Minibinder design against the Acetobacter copper chaperone PCu(A)C

A proline in a short loop between two strands is the landmark of this site on PCu(A)C, a copper chaperone from Acetobacter. The starting design, a 63-residue minibinder, lays its first helix over that proline and runs its second strand alongside one of the target's. All structures and outcomes here are computed, so each change in binding is a prediction rather than a measurement.

Target sequence, possibly a single domain of the protein: MTVRPALSLMTSLFLGSVGVGSAYAANQDVGHSMPGQSNVQQDMVISDVIMESSDETPNIYSLYFTLKNNGDEPHLLTSVTSPSCPTLIGHHSDQESTPGTINLFTHLPLPAHTTLVFPHGGYHLLCMNSDQPIQVGQDVSVKFSFMGGATKDVTVKIRKS

Starting binder: RKITVKLEFPFSDGLDFSKIEKAIRLAMLVAERIRKESKKLRDPTLYLEFRSDGIRIVIELED

Co-folded model of the target and the binder:
Amino acid sequence: MTVRPALSLMTSLFLGSVGVGSAYAANQDVGHSMPGQSNVQQDMVISDVIMESSDETPNIYSLYFTLKNNGDEPHLLTSVTSPSCPTLIGHHSDQESTPGTINLFTHLPLPAHTTLVFPHGGYHLLCMNSDQPIQVGQDVSVKFSFMGGATKDVTVKIRKS
Amino acid sequence: RKITVKLEFPFSDGLDFSKIEKAIRLAMLVAERIRKESKKLRDPTLYLEFRSDGIRIVIELED
């Protein structure tokens, strides 16, 4: 792996462990899931959610979004699902699909105090529903699931790209 | 004031979760180093590009 920062500052390879997350390995009986549930609900903000039809491929829709962790603990996204998307997978238009690119959002780290953006023109989610077209203006429910069992639901209207 | 850093992590043996975790961790170390220079900078924003032959991360910091 080669790292090439554009900044004149030296890039450090370390380590500073995100090991703060390791502190959660303590006994789970204490606090009885409240801290875990409270932390995701308080910490995670999902925003700038956009869902667009593809001009060239009917029944294929692109889902863009921003994940913000406002908390002091790291979190892990474990899935993104929707009843409207029998298939919902990671995608970038410039590459062939592989298990690594398809499954990105089944194991995505979300560091403390960080915003991760999946914008138009970047890496994103692809929704495929070959049986039923989703109409422009229709609401789609999308569920983001996190380690520990917490979820966040968003509703987005399909728009034409 | 806005600071932008672009990092590239090429590989030849395919994308997996280990490479993603390492790339994000390294990007956060770079961001922390930059924030030591100015305490006015807010939390970093990462734009993530995951490809079968590499990971690119753009880090943005604003005050």
């Amino acid at each position: 792996m080669t790292v090439r920062p554009a900044l004149s500052l030296m890039t450090s390879l370390f380590l500073g462990s995100v090991g703060v997350g390791s502190a959660y390995a303590a006994n789970q009986d204490v606090g009885h899931s409240m801290p875990g549930q409270s932390n995701v609900q308080q910490d995670m903000v999902i925003s700038d959610v956009i869902m667009e039809s593809s001009d060239e491929t009917p029944n294929i829709y692109s889902l863009y979004f921003t994940l913000k962790n406002n908390g002091d603990e790291p979190h892990l996204l474990t899935s993104v699902t929707s009843p409207s998307c029998p298939t919902l997978i990671g995608h970038h238009s410039d590459q062939e699909s592989t298990p690594g690119t398809i499954n990105l959002f089944t194991h995505l780290p979300l560091p403390a105090h960080t915003t991760l953006v999946f914008p138009h023109g970047g890496y994103h989610l692809l929704c495929m529903n070959s049986d039923q077209p989703i109409q422009v203006g229709q609401d789609v429910s999308v569920k983001f699931s996190f380690m520990g069992g917490a979820t966040k639901d968003v509703t987005v209207k399909i728009r034409k790209s | 004031r806005k600071i932008t850093v672009k990092l590239e992590f090429p590989f030849s043996d395919g994308l997996d979760f280990s490479k993603i975790e390492k790339a994000i961790r390294l990007a956060m170390l770079v961001a922390e180093r930059i924030r030591k220079e100015s305490k006015k900078l807010r939390d970093p924003t990462l734009y993530l590009e995951f490809r079968s032959d590499g990971i690119r991360i753009v880090i943005e910091l604003e005050d």

On the binder's helix, I24 and M28 cover the proline, target P111, while binder F17, I20 and E21 lie along the target stretch from N103 to P109. Binder P44 and L46 pair their backbones with the target strand carrying T115 and V117. Further along, binder L48 meets target L116 and F118, and binder F50 meets target L104 and Y123. Each mutant is made from, and compared with, the parent sequence, meaning the best design up to that point.

1. Four swaps come together, K to R at position 22, E to D at 37, D to E at 43 and L to V at 46, and predicted affinity decreases sharply. The mutant cannot be placed reliably on the target. In the parent, helix residues K22 and E37 have no lasting contact, loop residue D43 leans on target H113, and strand residue L46 fits against target T114 and L116. The shorter valine may fill that space poorly, but no single swap can be blamed. The starting design remains the parent.

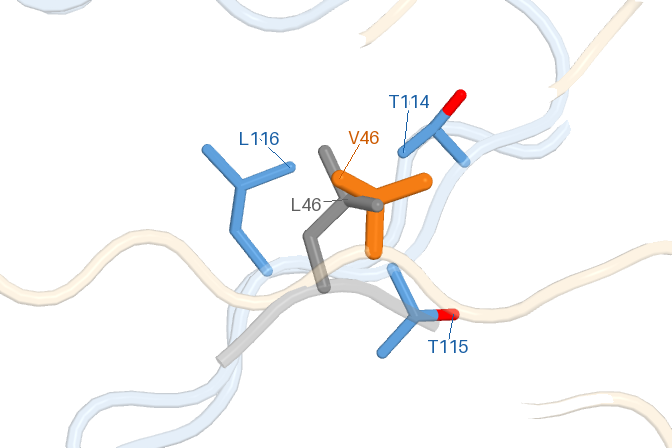
L to V at position 46, overlaid on the parent's pose near target T114, T115 and L116, with the old side chain gray, the new one orange and target residues blue. Dashes in these pictures mark polar contacts in a single prediction; some don't hold up in repeat predictions, and the text doesn't count them.

2. V to D at position 30 gives a much poorer predicted binder. Binder V30 lies in the first helix without steadily touching the target, yet the mutant has no dependable docked position. Aspartate favors helices weakly and is costly to bury, so the damage may be to the binder's own fold. The valine stays.

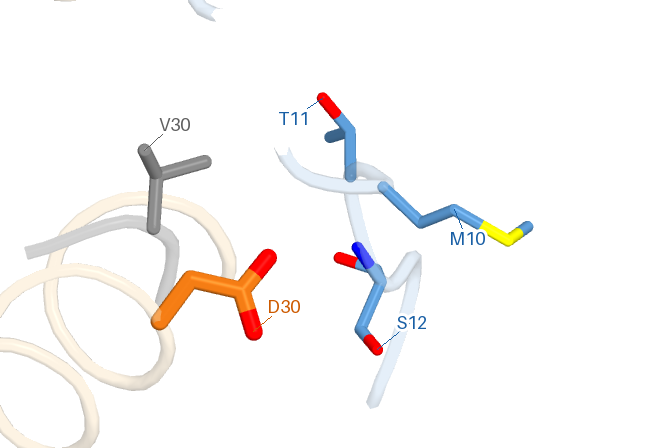
V to D at position 30, overlaid on the parent's pose, with target M10, T11 and S12.

3. With L to W at position 15, computed binding goes down. This binder loop residue only grazes target G100 and T101. The tryptophan grazes those and T98, and the binder moves somewhat. The large ring appears to find no pocket that would reward its bulk, and it is not carried forward.

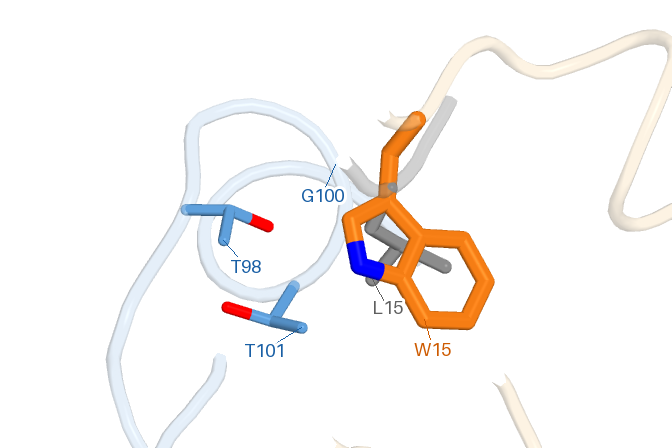
L to W at position 15, with target T98, G100 and T101.

4. L to M at position 26 comes out behind in the prediction. Neither side chain makes a persistent target contact from this helix position, although the binder settles a little differently. The contacts do not explain the loss, and the parent sequence is unchanged.

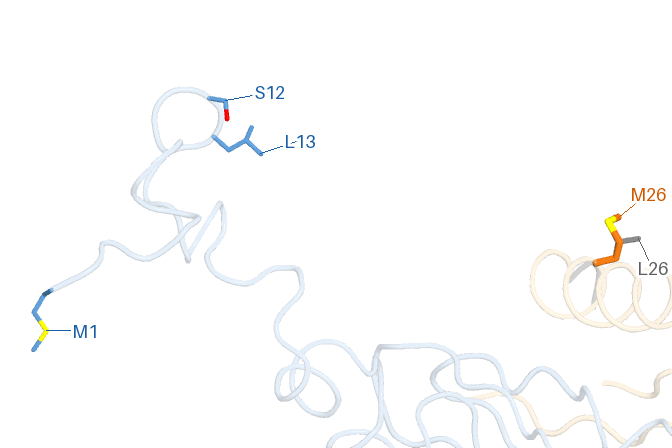
L to M at position 26, with target M1, S12 and L13.

5. This mutant combines R to M at position 25, M to K at 28, R to K at 51 and S to E at 52, and it is a better predicted binder. On the helix, M25 reaches target P111, where the arginine had no stable contact. Binder K28 still lies against that proline and adds hydrogen bonds to target T114 and the backbone of A112 and H113. Lysine suits such a spot, with a hydrocarbon stem for the ring and an amine for nearby oxygens. Meanwhile, binder position 51 gives up a salt bridge to target D94, position 52 loses its backbone hydrogen bond to target Q95, and the binder repositions. The gain cannot be assigned to one swap, and all four enter the parent sequence.

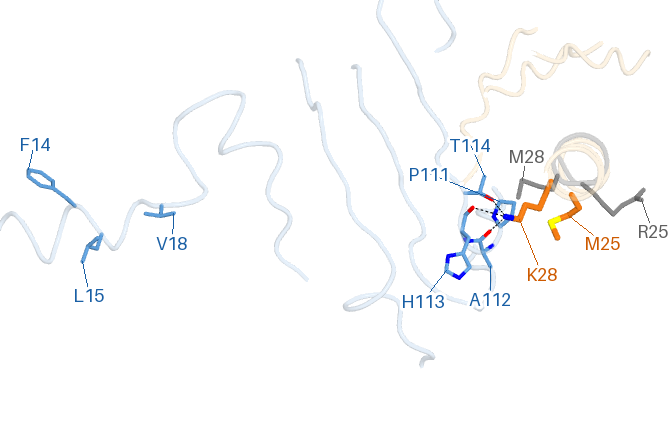
M to K at position 28 and R to M at position 25, with target residues including P111, A112, H113 and T114.

6. After P to I at position 44, computed binding goes down steeply. Binder P44 sits in the loop just before the second strand and shares a backbone hydrogen bond with target T115. With isoleucine, no reliable complex emerges. Proline's ring restricts the backbone and plausibly holds this segment in shape for strand pairing, and the parent retains it.

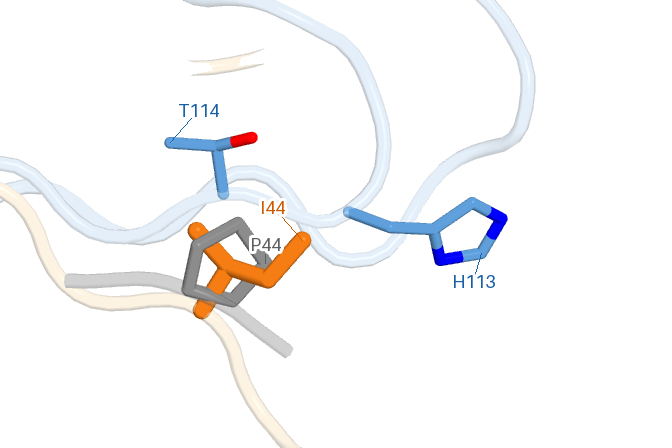
P to I at position 44, with target H113 and T114.

7. D to E at position 43, now on its own, comes out far behind in the prediction. The binder's aspartate rests against target H113, and glutamate keeps that contact while adding a hydrogen bond to it. The contacts therefore do not account for the drop. Since the charge is the same, the extra length may suit the binder's loop badly. The swap is dropped, and it may also have contributed to the loss in mutant 1.

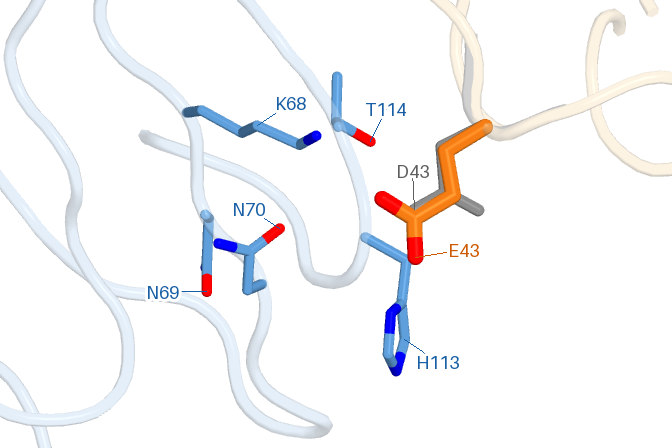
D to E at position 43, with target K68, N69, N70, H113 and T114.

8. L to S at position 15 leaves predicted affinity essentially level. A faint contact with target G100 and T101 gives way to an equally faint one with I102. The binder's leucine seems to contribute little hydrophobic packing here, given that a small polar residue can stand in for it. The parent sequence keeps L15.

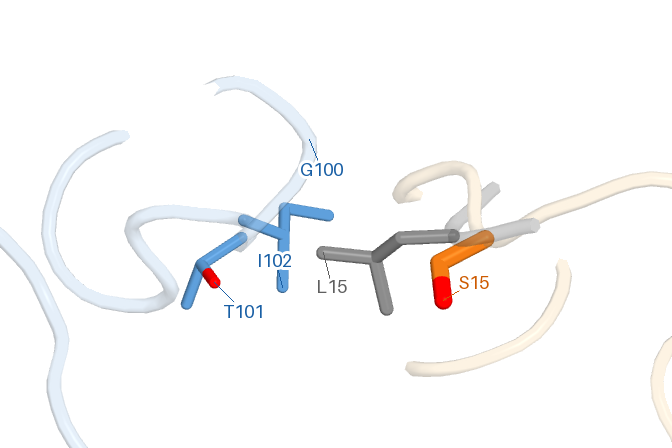
L to S at position 15, with target G100, T101 and I102.

9. With F to D at position 17, predicted affinity increases. The phenylalanine on the binder's helix lies against target N103 and H107, whereas aspartate retains only H107. Both neighbors are polar, so a carboxylate may suit them better than an aromatic ring. Elsewhere, binder L48 gains contact with target L116, binder E49 hydrogen-bonds to target H92, and binder K51 meets target Q95. Binder M25 and Y47 lose touch with target P111 and P119, respectively. Part of the benefit may thus be indirect, and D17 joins the parent sequence.

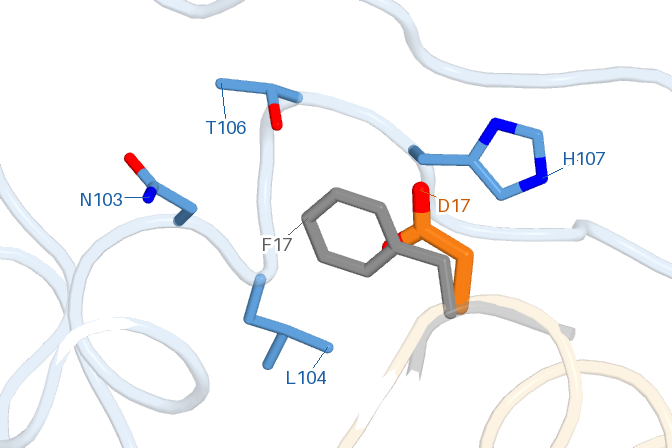
F to D at position 17, with target N103, L104, T106 and H107.

10. P to I at position 44, made in the updated parent, again yields a far poorer predicted binder. The proline's backbone bond to target T115 is present beforehand, and afterward the binder has no trustworthy placement. D17 evidently does not compensate for a change at the entry to the strand, so P44 stays.

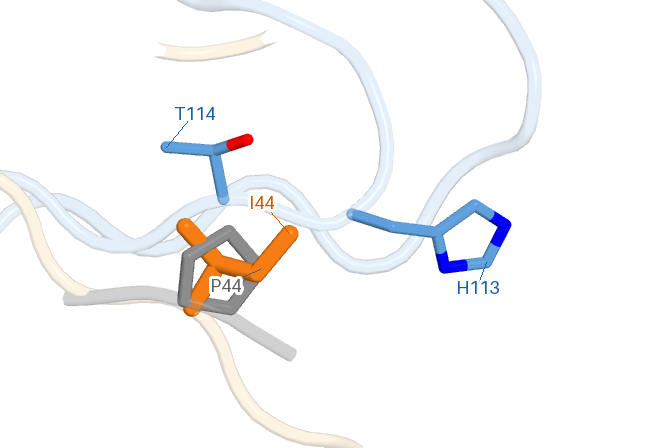
P to I at position 44, overlaid on the parent's pose, with target H113 and T114.

11. D to E at position 43 also recurs, and predicted affinity decreases greatly. Glutamate again touches and hydrogen-bonds to target H113. This time binder L48 comes away from target L116 and F118, and binder F50 replaces L15 against target T101. The longer side chain may disturb how the adjoining strand sits, at a cost that a local hydrogen bond cannot repay. The parent keeps D43.

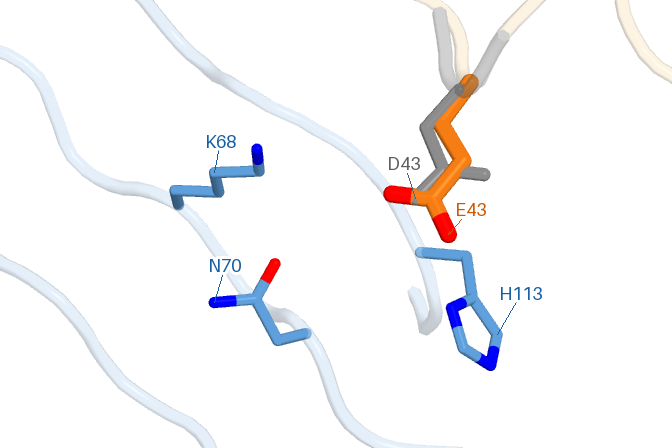
D to E at position 43, with target K68, N70 and H113.

12. L to P at position 15 makes a poorer predicted binder. In this parent the leucine rests on target G100 and T101, while proline only skims T98 and G100. Binder E21, Y47 and F50 pick up contacts with target H107, P119 and T101, respectively. However, binder L48 leaves target L116 and F118, and binder E49 loses its bond to target H92. A stiffer loop may tilt the binder off that hydrophobic patch. The swap is discarded.

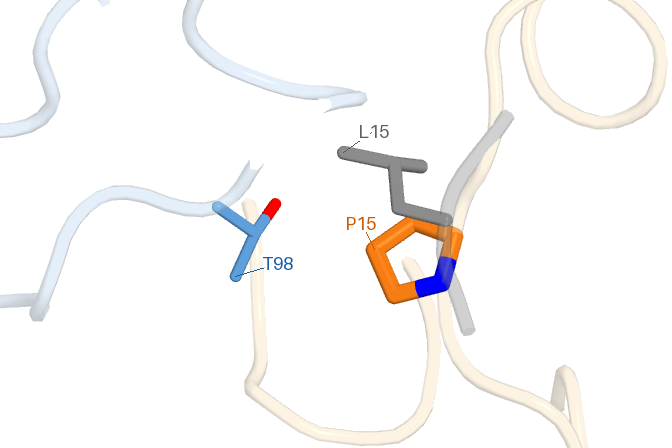
L to P at position 15, with the parent overlaid on the mutant's pose near target T98.

13. L to I at position 15, D to A at 17, K to R at 28 and Y to K at 47 together come out far behind in the prediction. Binder I15 hardly reaches target G100, and A17 has no lasting contact. Binder R28 keeps target P111 and the bond to the A112 backbone, but not the bonds to H113 and T114. Binder K47 touches target P119 instead of V117. Binder L48 again parts from target L116 and F118, although M25 and F50 on the binder gain contacts. Any of these swaps could be responsible, and none is kept.

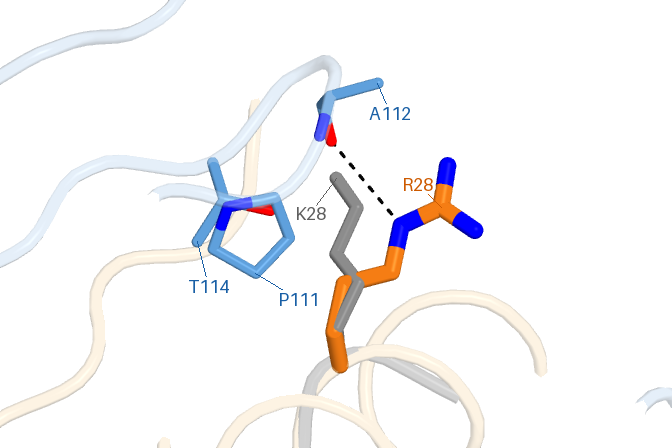
K to R at position 28, with the parent overlaid on the mutant's pose near target P111, A112 and T114.

14. With Y to I at position 47, computed binding goes up. The tyrosine on the binder's second strand contacts target V117, and isoleucine contacts both V117 and P119. As the binder resettles, its L48 forms a backbone hydrogen bond with target V117, its I24 takes over from L48 against target L116, and its L15 leaves target G100 and T101. Isoleucine branches near the backbone and favors strands, so it probably helps extend the pairing while fitting a small nonpolar surface. This mutant becomes the parent sequence.

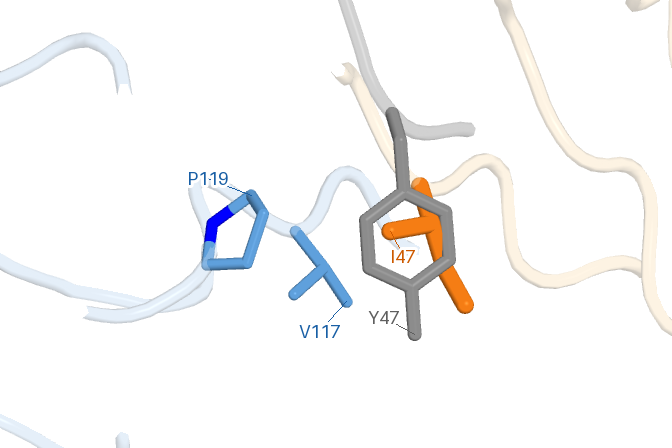
Y to I at position 47, with target V117 and P119.

15. P to I at position 44, now alongside I47, sends computed binding far down. The backbone bond to target T115 disappears, and the isoleucine merely brushes target H113. The binder is displaced, with its K28 and D43 losing hydrogen bonds to target H113 and its I24 losing target L116. This supports the inference that the proline organizes this end of the interface, and it is retained.

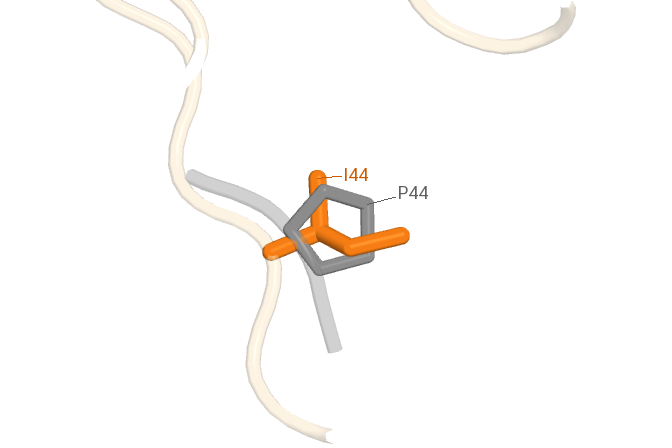
P to I at position 44, with the parent overlaid on the mutant's pose and no target residue near enough to draw.

16. L to I at position 15, made alone, produces a much poorer predicted binder. Leucine now sits against target I102, whereas isoleucine has only glancing contact with T98, G100 and T101, and the binder moves. Because serine was tolerated in an earlier parent, lost packing is an incomplete explanation. Branching next to the backbone may distort this loop. The leucine stays.

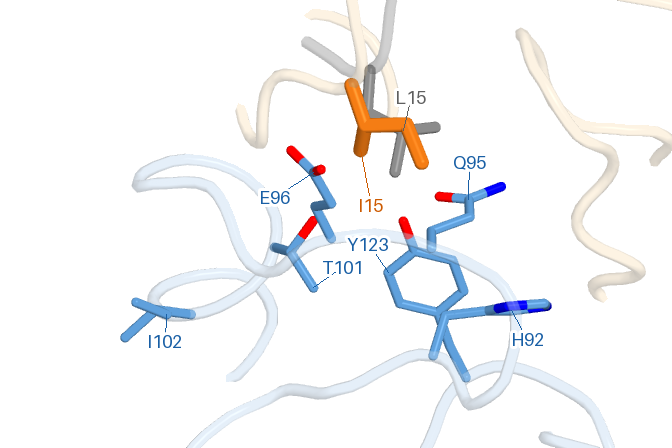
L to I at position 15, with target H92, Q95, E96, T101, I102 and Y123.

17. K to Y at position 28 comes out about even in the prediction. Tyrosine lies against target P111 but makes none of the lysine's hydrogen bonds to target A112, H113 and T114. Either those bonds add little, or the natural fit of an aromatic ring against proline offsets their loss. The parent sequence keeps K28.

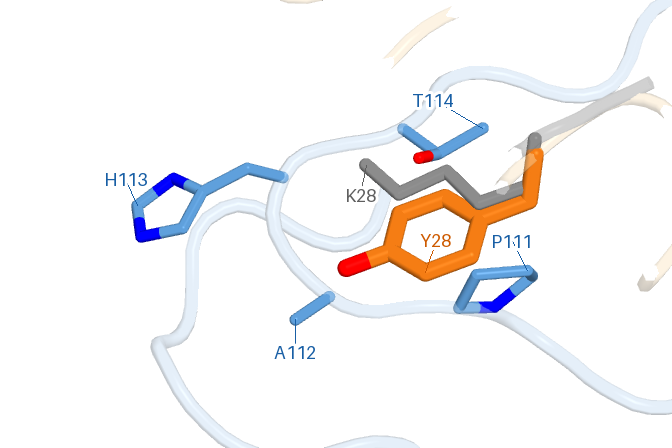
K to Y at position 28, with target P111, A112, H113 and T114.

18. With I to D at position 20, predicted affinity decreases by a wide margin. The isoleucine on the binder's helix nestles against target L104. Aspartate loses that contact and scarcely reaches target Y123, with the binder docked in a different arrangement. The likely cause is the cost of putting a charge against a nonpolar surface, and the swap is not adopted.

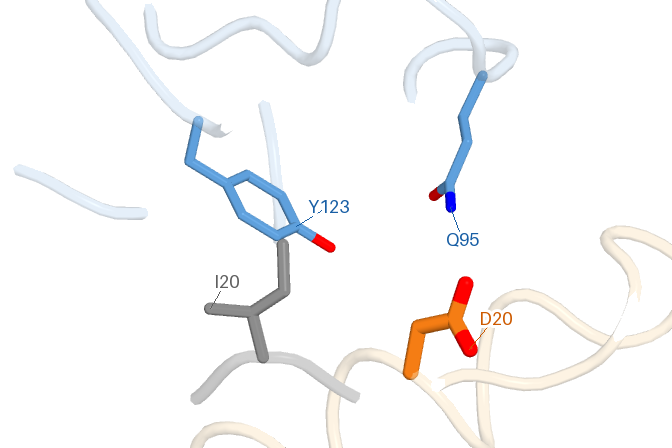
I to D at position 20, with the parent overlaid on the mutant's pose near target Q95 and Y123.

The best design overall is mutant 14, a far better predicted binder than the start, with a confidently modelled interface. It carries M25, K28, K51 and E52 from mutant 5, D17 from mutant 9, and its own I47.

Final binder: RKITVKLEFPFSDGLDDSKIEKAIMLAKLVAERIRKESKKLRDPTLILEFKEDGIRIVIELED

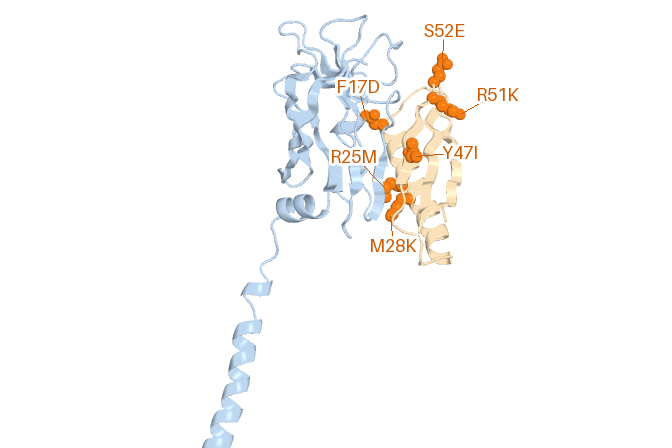
The whole final complex, with the target pale blue, the binder pale orange and side chains that differ from the start as orange spheres.

Against this target, the predictions favor a binder strand paired with target T115 and V117 through the backbones of binder P44, L46 and L48. Nonpolar side chains line this pairing: binder L46 meets target T114 and L116, binder L48 meets target F118, and binder F50 sits among target H92, L104, F118 and Y123. At binder position 47, isoleucine is preferred to tyrosine beside target V117 and P119. The loop entering the strand does best with a short aspartate at position 43, next to target H113, followed by proline.

On the helix, the predictions favor aspartate over phenylalanine at position 17, where it ends up bonded to the backbone of target N103. They also favor a hydrophobic residue at position 20 against target L104. Binder I24 and a long side chain at position 28 cover target P111, with lysine and tyrosine serving about equally.

The binder swaps to avoid, as modelled, are glutamate at 43, isoleucine at 44, aspartate at 20 or 30, methionine at 26, and tryptophan, proline or isoleucine at 15. Several look conservative or sit at positions with no steady target contact, which suggests that preserving the binder's shape matters alongside the contacts it makes.